Mutational analysis of a minibinder against a Chloroflexota ester cyclase

The target is an ester cyclase from a Chloroflexota bacterium: MGDARAVVEEKVRLRNADDREGSAALFDERCELEGPGGLKFTGPDGWREMFDLWRAAFPDNALRNVVIRGAGDLCVEEARFVATHTGTLHTPTRVIPPTGSEVDLRYSIVHTVENGRITSFHLYFDQAEMLMQLGLMPLPAAAS

The starting design is a 69-residue minibinder: MTKEEGIDRVIRRLKELLRKLGAGEYTEEEYKEVELQRDFYKENVDNLPNPKARKAVKEFLEELERIEG

Modelled complex:
Amino acid sequence: MGDARAVVEEKVRLRNADDREGSAALFDERCELEGPGGLKFTGPDGWREMFDLWRAAFPDNALRNVVIRGAGDLCVEEARFVATHTGTLHTPTRVIPPTGSEVDLRYSIVHTVENGRITSFHLYFDQAEMLMQLGLMPLPAAAS
Amino acid sequence: MTKEEGIDRVIRRLKELLRKLGAGEYTEEEYKEVELQRDFYKENVDNLPNPKARKAVKEFLEELERIEG
């Protein structure tokens, strides 16, 4: 049995080591990768695209405070994405030129792992929180 | 790369785009980059959290208006 926790731990390690190809090798060819704002990718090439998207906008990014919990083939990653917005962020719904803003964004990823390969990857984070940290959405005022 | 180095790179890119635009030495892709930045920054400059970046963007917008006016 492939240990889903061990595979996801290795993915995080390689990701934080900026090891694009090593981390891509952990993904099944048919893996579905999805995220907020219409992010949708497939397989190792899809992971490379997602890796490049975040690195282009946030070249200094790091995953911090990583907690990984697995049960059978299911594995949940919770962490903080910490970076400075110094490149252009290209997503399907937004193109955001560099703002110089610092971000510290809590996220979770639900993975399925089969035969030592990641077969699904569902990323969740609060897009409104990201926009607020980038300076593109004011903090909510206290209820009047 | 440090936060300060990242911000300095942003500022250098803005200045380089202005230089290319003023000299007529820009690619189609670079021109589209300037259009996107102008439109985005005009709407958002006062809300940019980093004061060094905010100042540089204000200067960028002012110089763009001079070049294009």

The site consists mostly of target loops and centres on the stretch from Val95 to Glu102. From binder helix 2, Leu36, Gln37, Phe40 and Tyr41 gather around target Pro97, while the following binder loop lies against target Thr99, Ser101, Leu134 and Gly135. From helix 1, Val10 rests on target Thr86 and Pro98, and Lys3 forms a salt bridge with target Glu102. All structures are models, and all binding effects are computed from them, not measured. Each step mutates the best design so far, the incumbent, and is compared with it.

The first step, N50S in the loop after binder helix 2, ranks worse. Asn50 only grazes target Gly100, and the serine variant has no reliable pose, so the contacts do not explain the loss.

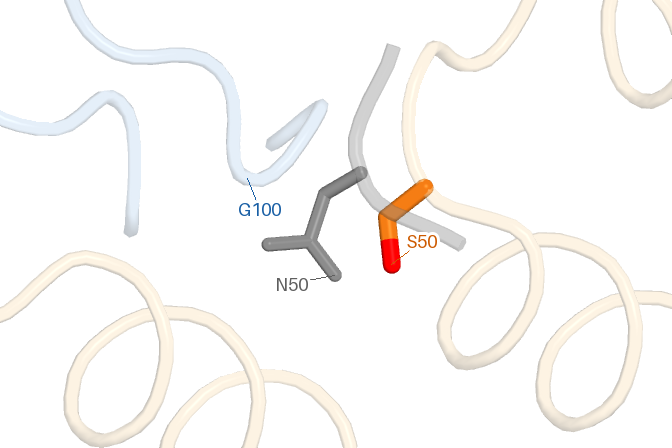
N50S beside target Gly100, with the old side chain in gray, the new one in orange and the target in blue. In every panel, a dashed line is a polar contact in that particular model; the description keeps to bonds found in a majority of the models.

With Y41M in helix 2, predicted affinity decreases sharply. Tyr41 lies against target Pro97 and hydrogen-bonds to the backbone of Pro98. The variant cannot be placed with confidence, plausibly because methionine offers neither a flat ring for the proline nor a hydroxyl for the backbone.

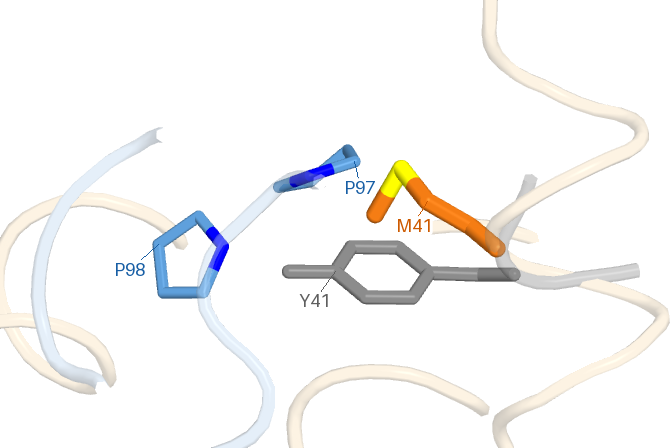
Y41M, laid onto the earlier design's pose, with target Pro97 and Pro98.

L48Q in the binder loop ranks far worse. Leu48 rests on target Thr99, whereas the glutamine variant yields no dependable model. A polar amide is probably a poor substitute for leucine's nonpolar surface here.

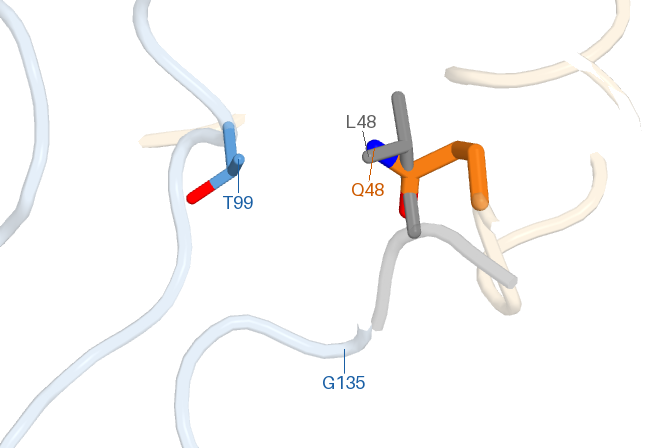
L48Q with target Thr99 and Gly135.

Computed binding goes down steeply with G6Y in helix 1. Gly6 just brushes target Thr86, and the pose becomes uncertain with tyrosine. The large, rigid ring may not fit the available space.

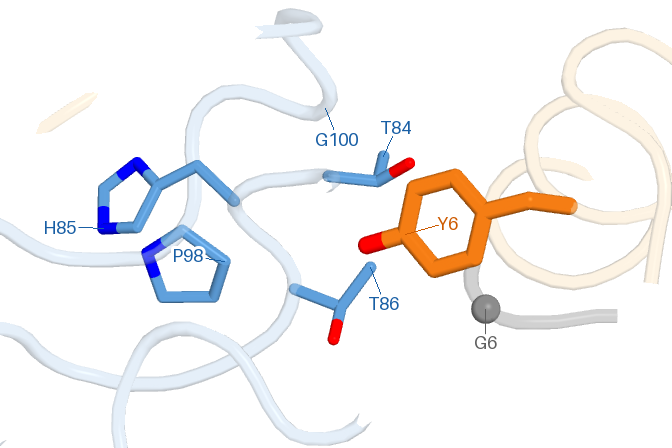
G6Y with target Thr84, His85, Thr86, Pro98 and Gly100.

F40L in helix 2 underperforms in silico by a wide margin. Phe40 spans target Ile96, Pro97, Thr99 and Leu136, linking separate parts of the target chain. Leucine is also hydrophobic but gives no trustworthy pose, which suggests that the ring's reach and shape matter.

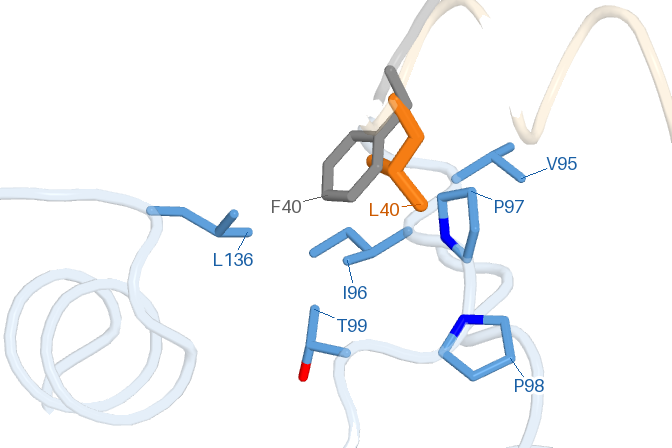
F40L, laid onto the earlier design's pose, with target Val95 through Thr99 and Leu136.

Back in the binder loop, L48S ranks far worse. Serine is likely too small and polar to reproduce the packing of Leu48 on target Thr99, and the complex is again poorly defined. Together with the glutamine result, this points to a need for nonpolar bulk.

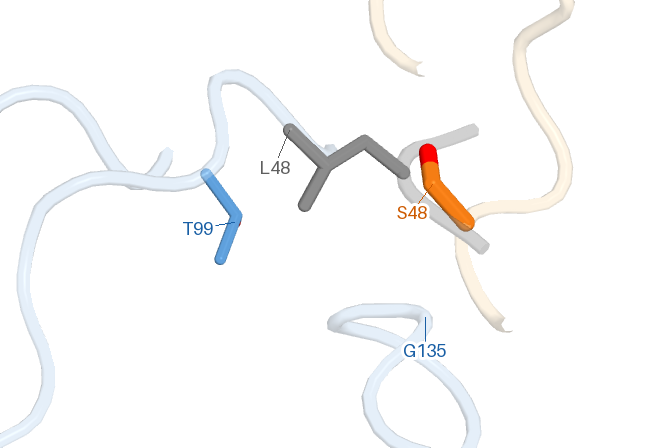
L48S with target Thr99 and Gly135.

Predicted affinity decreases greatly with N44L in helix 2. Asn44 touches target Leu136, so leucine might seem a natural partner, yet the variant has no reliable placement. Asparagine's compact shape or polarity may matter more than a hydrophobic match.

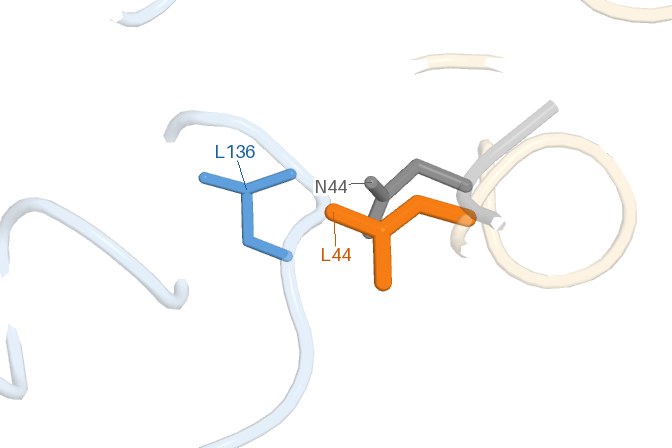
N44L with target Leu136.

A53S in helix 3 ranks worse. Ala53 makes only glancing contact with target Thr99. An added hydroxyl may be unwelcome there, or serine may weaken the helix, but the variant's pose is too uncertain to tell.

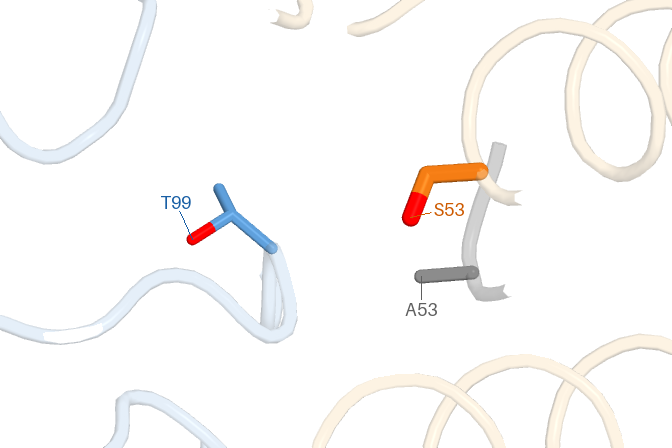
A53S with target Thr99.

With P49K in the binder loop, computed binding goes up, and the variant replaces the starting design as the incumbent. Pro49 sits against target Ser101, Leu134 and Gly135. Lys49 instead hydrogen-bonds to the backbone of Met132 and Gln133 in a target helix, and binder Asn50 now packs against target Gly100. The gain plausibly comes from a long, flexible side chain carrying an amino group to backbone carbonyls, to which proline cannot donate a hydrogen bond.

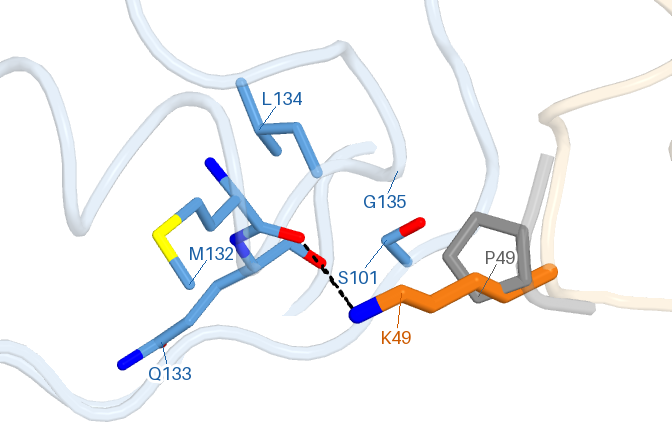
P49K with target Ser101, Met132, Gln133, Leu134 and Gly135.

F40W in helix 2 underperforms the new incumbent in silico. Trp40 retains phenylalanine's contacts with target Ile96, Pro97, Thr99 and Leu136. However, binder Leu36 and Gln37 lose their packing on target Pro97, and binder Asn44 loses target Leu136. The larger ring seems to hold its neighbours away from the surface.

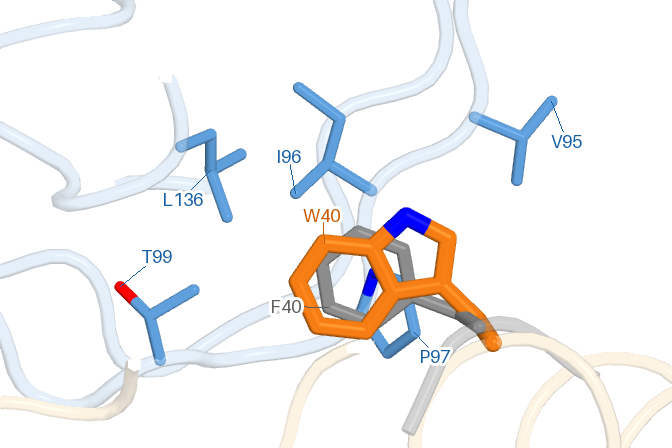
F40W with target Val95, Ile96, Pro97, Thr99 and Leu136.

N44Q, a turn further along helix 2, ranks far worse. Glutamine preserves the amide of Asn44, which sits against target Leu136, but adds a methylene group, and no dependable pose results. Polarity alone is apparently not enough at this position.

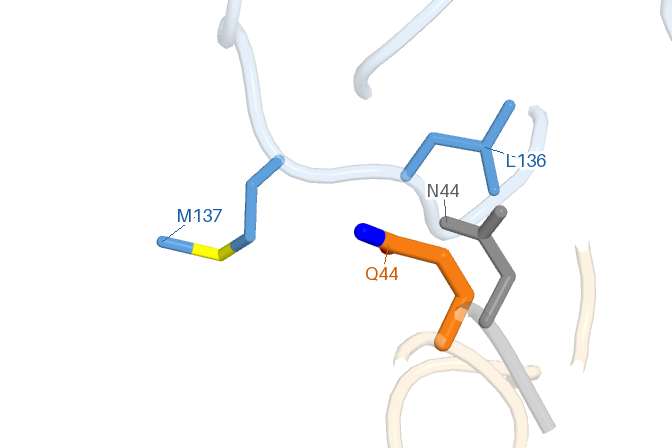
N44Q with target Leu136 and Met137.

Predicted affinity increases greatly with G6L in helix 1, and the mutation joins P49K in the incumbent. Where glycine hardly reaches target Thr86, Leu6 packs against Pro59, Asp60 and Thr86. Leucine probably fills a vacant space between these target loops, and it may also steady the binder helix, since it favors helical structure more than glycine does.

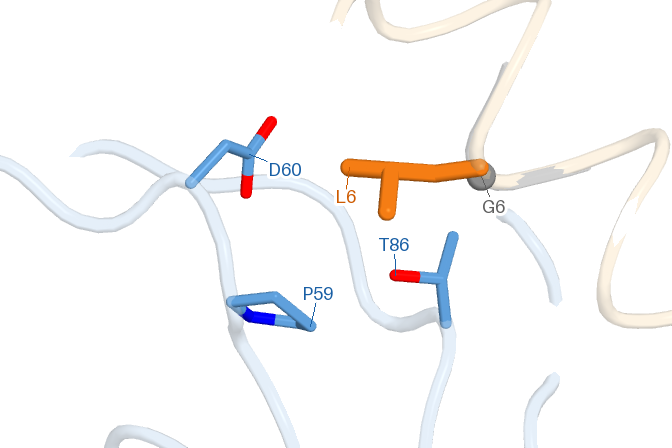
G6L with target Pro59, Asp60 and Thr86.

At the same position, L6Y makes computed binding go down sharply. Tyr6 meets target Pro59, Asp60 and Thr86 just as Leu6 does, so the contact partners do not explain the drop. Tyrosine now trails both glycine and leucine, consistent with a space that suits an aliphatic side chain better than a long ring with a polar tip.

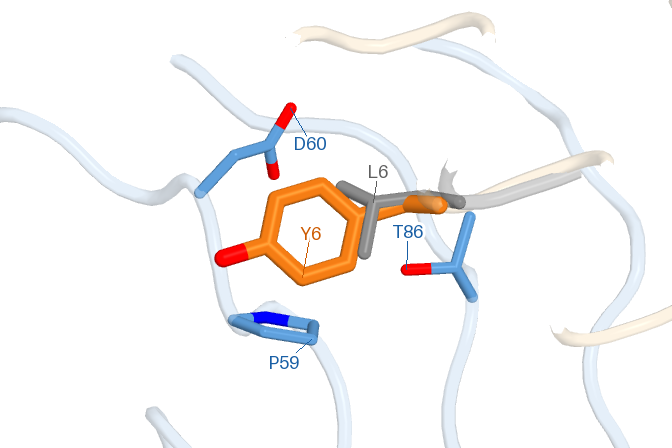
L6Y with target Pro59, Asp60 and Thr86.

Q37H in helix 2 ranks worse. Glutamine and histidine both lie against target Pro97, and the contacts leave the difference unexplained.

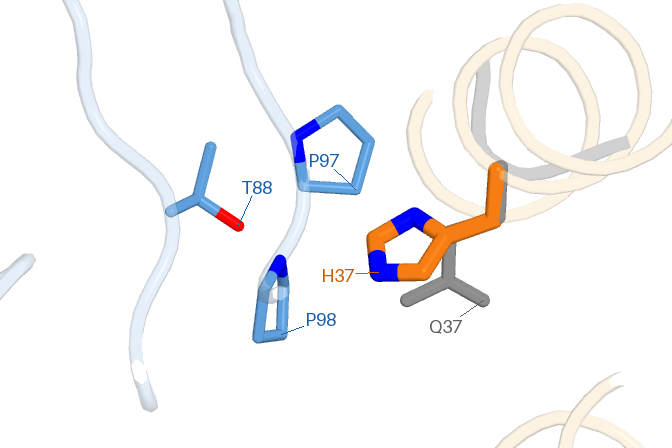
Q37H with target Thr88, Pro97 and Pro98.

F40S, also in helix 2, underperforms badly in silico. Serine removes the ring that covers target Ile96, Pro97, Thr99 and Leu136, and the variant cannot be positioned reliably. With leucine and tryptophan also ranking lower, phenylalanine appears to be the closest fit to this patch among the residues tried.

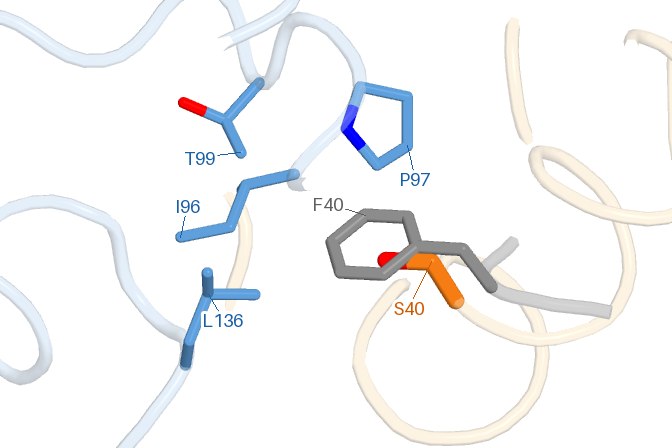
F40S with target Ile96, Pro97, Thr99 and Leu136.

The step combining N50S in the loop with A53V in helix 3 ranks better, and both mutations enter the incumbent. Ser50 keeps the packing of Asn50 on target Gly100, and Val53 packs against target Thr99, which alanine only skims. Binder Ile7 meanwhile loses a contact with target Gly100. Valine's added nonpolar surface is a possible explanation, but A53V is never tested alone, and N50S alone ranks worse only in the different setting of the starting design, so the gain belongs to the pair.

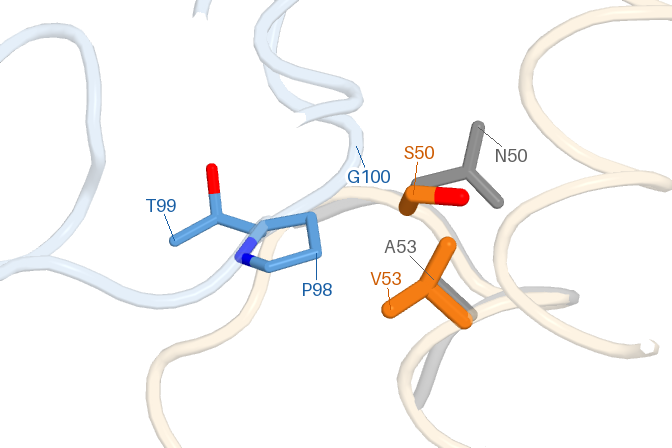
N50S and A53V with target Pro98, Thr99 and Gly100.

The best design overall carries G6L, P49K, N50S and A53V, ranks far better than the start and has a confidently predicted interface: MTKEELIDRVIRRLKELLRKLGAGEYTEEEYKEVELQRDFYKENVDNLKSPKVRKAVKEFLEELERIEG

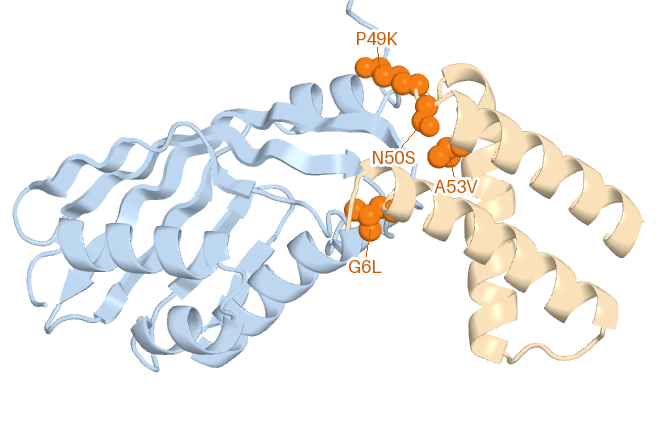
The whole final complex, with the target in pale blue, the binder in pale orange and the side chains that differ from the start as orange spheres.

The predictions favor a binder that covers the target's Val95 to Thr99 stretch with closely fitted side chains from helix 2. Phenylalanine at binder position 40 bridges to target Leu136, and tyrosine at 41 combines packing on target Pro97 with a hydrogen bond to the Pro98 backbone. Around them, the preferred residues are glutamine at 37, a short amide at 44 and nonpolar leucine at 48. Binder Lys3, Val10 and Leu36 also remain in the modelled interface, although no step tests them.

At the edges of the site, predicted affinity benefits from aliphatic leucine at binder position 6, a long hydrogen-bond donor such as lysine at 49, and serine at 50 paired with valine at 53. The predictions disfavor tyrosine at 6, histidine at 37, smaller or larger side chains at 40, methionine at 41, leucine or glutamine at 44, polar residues at 48, and serine introduced alone at 50 or 53. Overall, they favor keeping the aromatic centre intact while adding packing and backbone hydrogen bonds around it.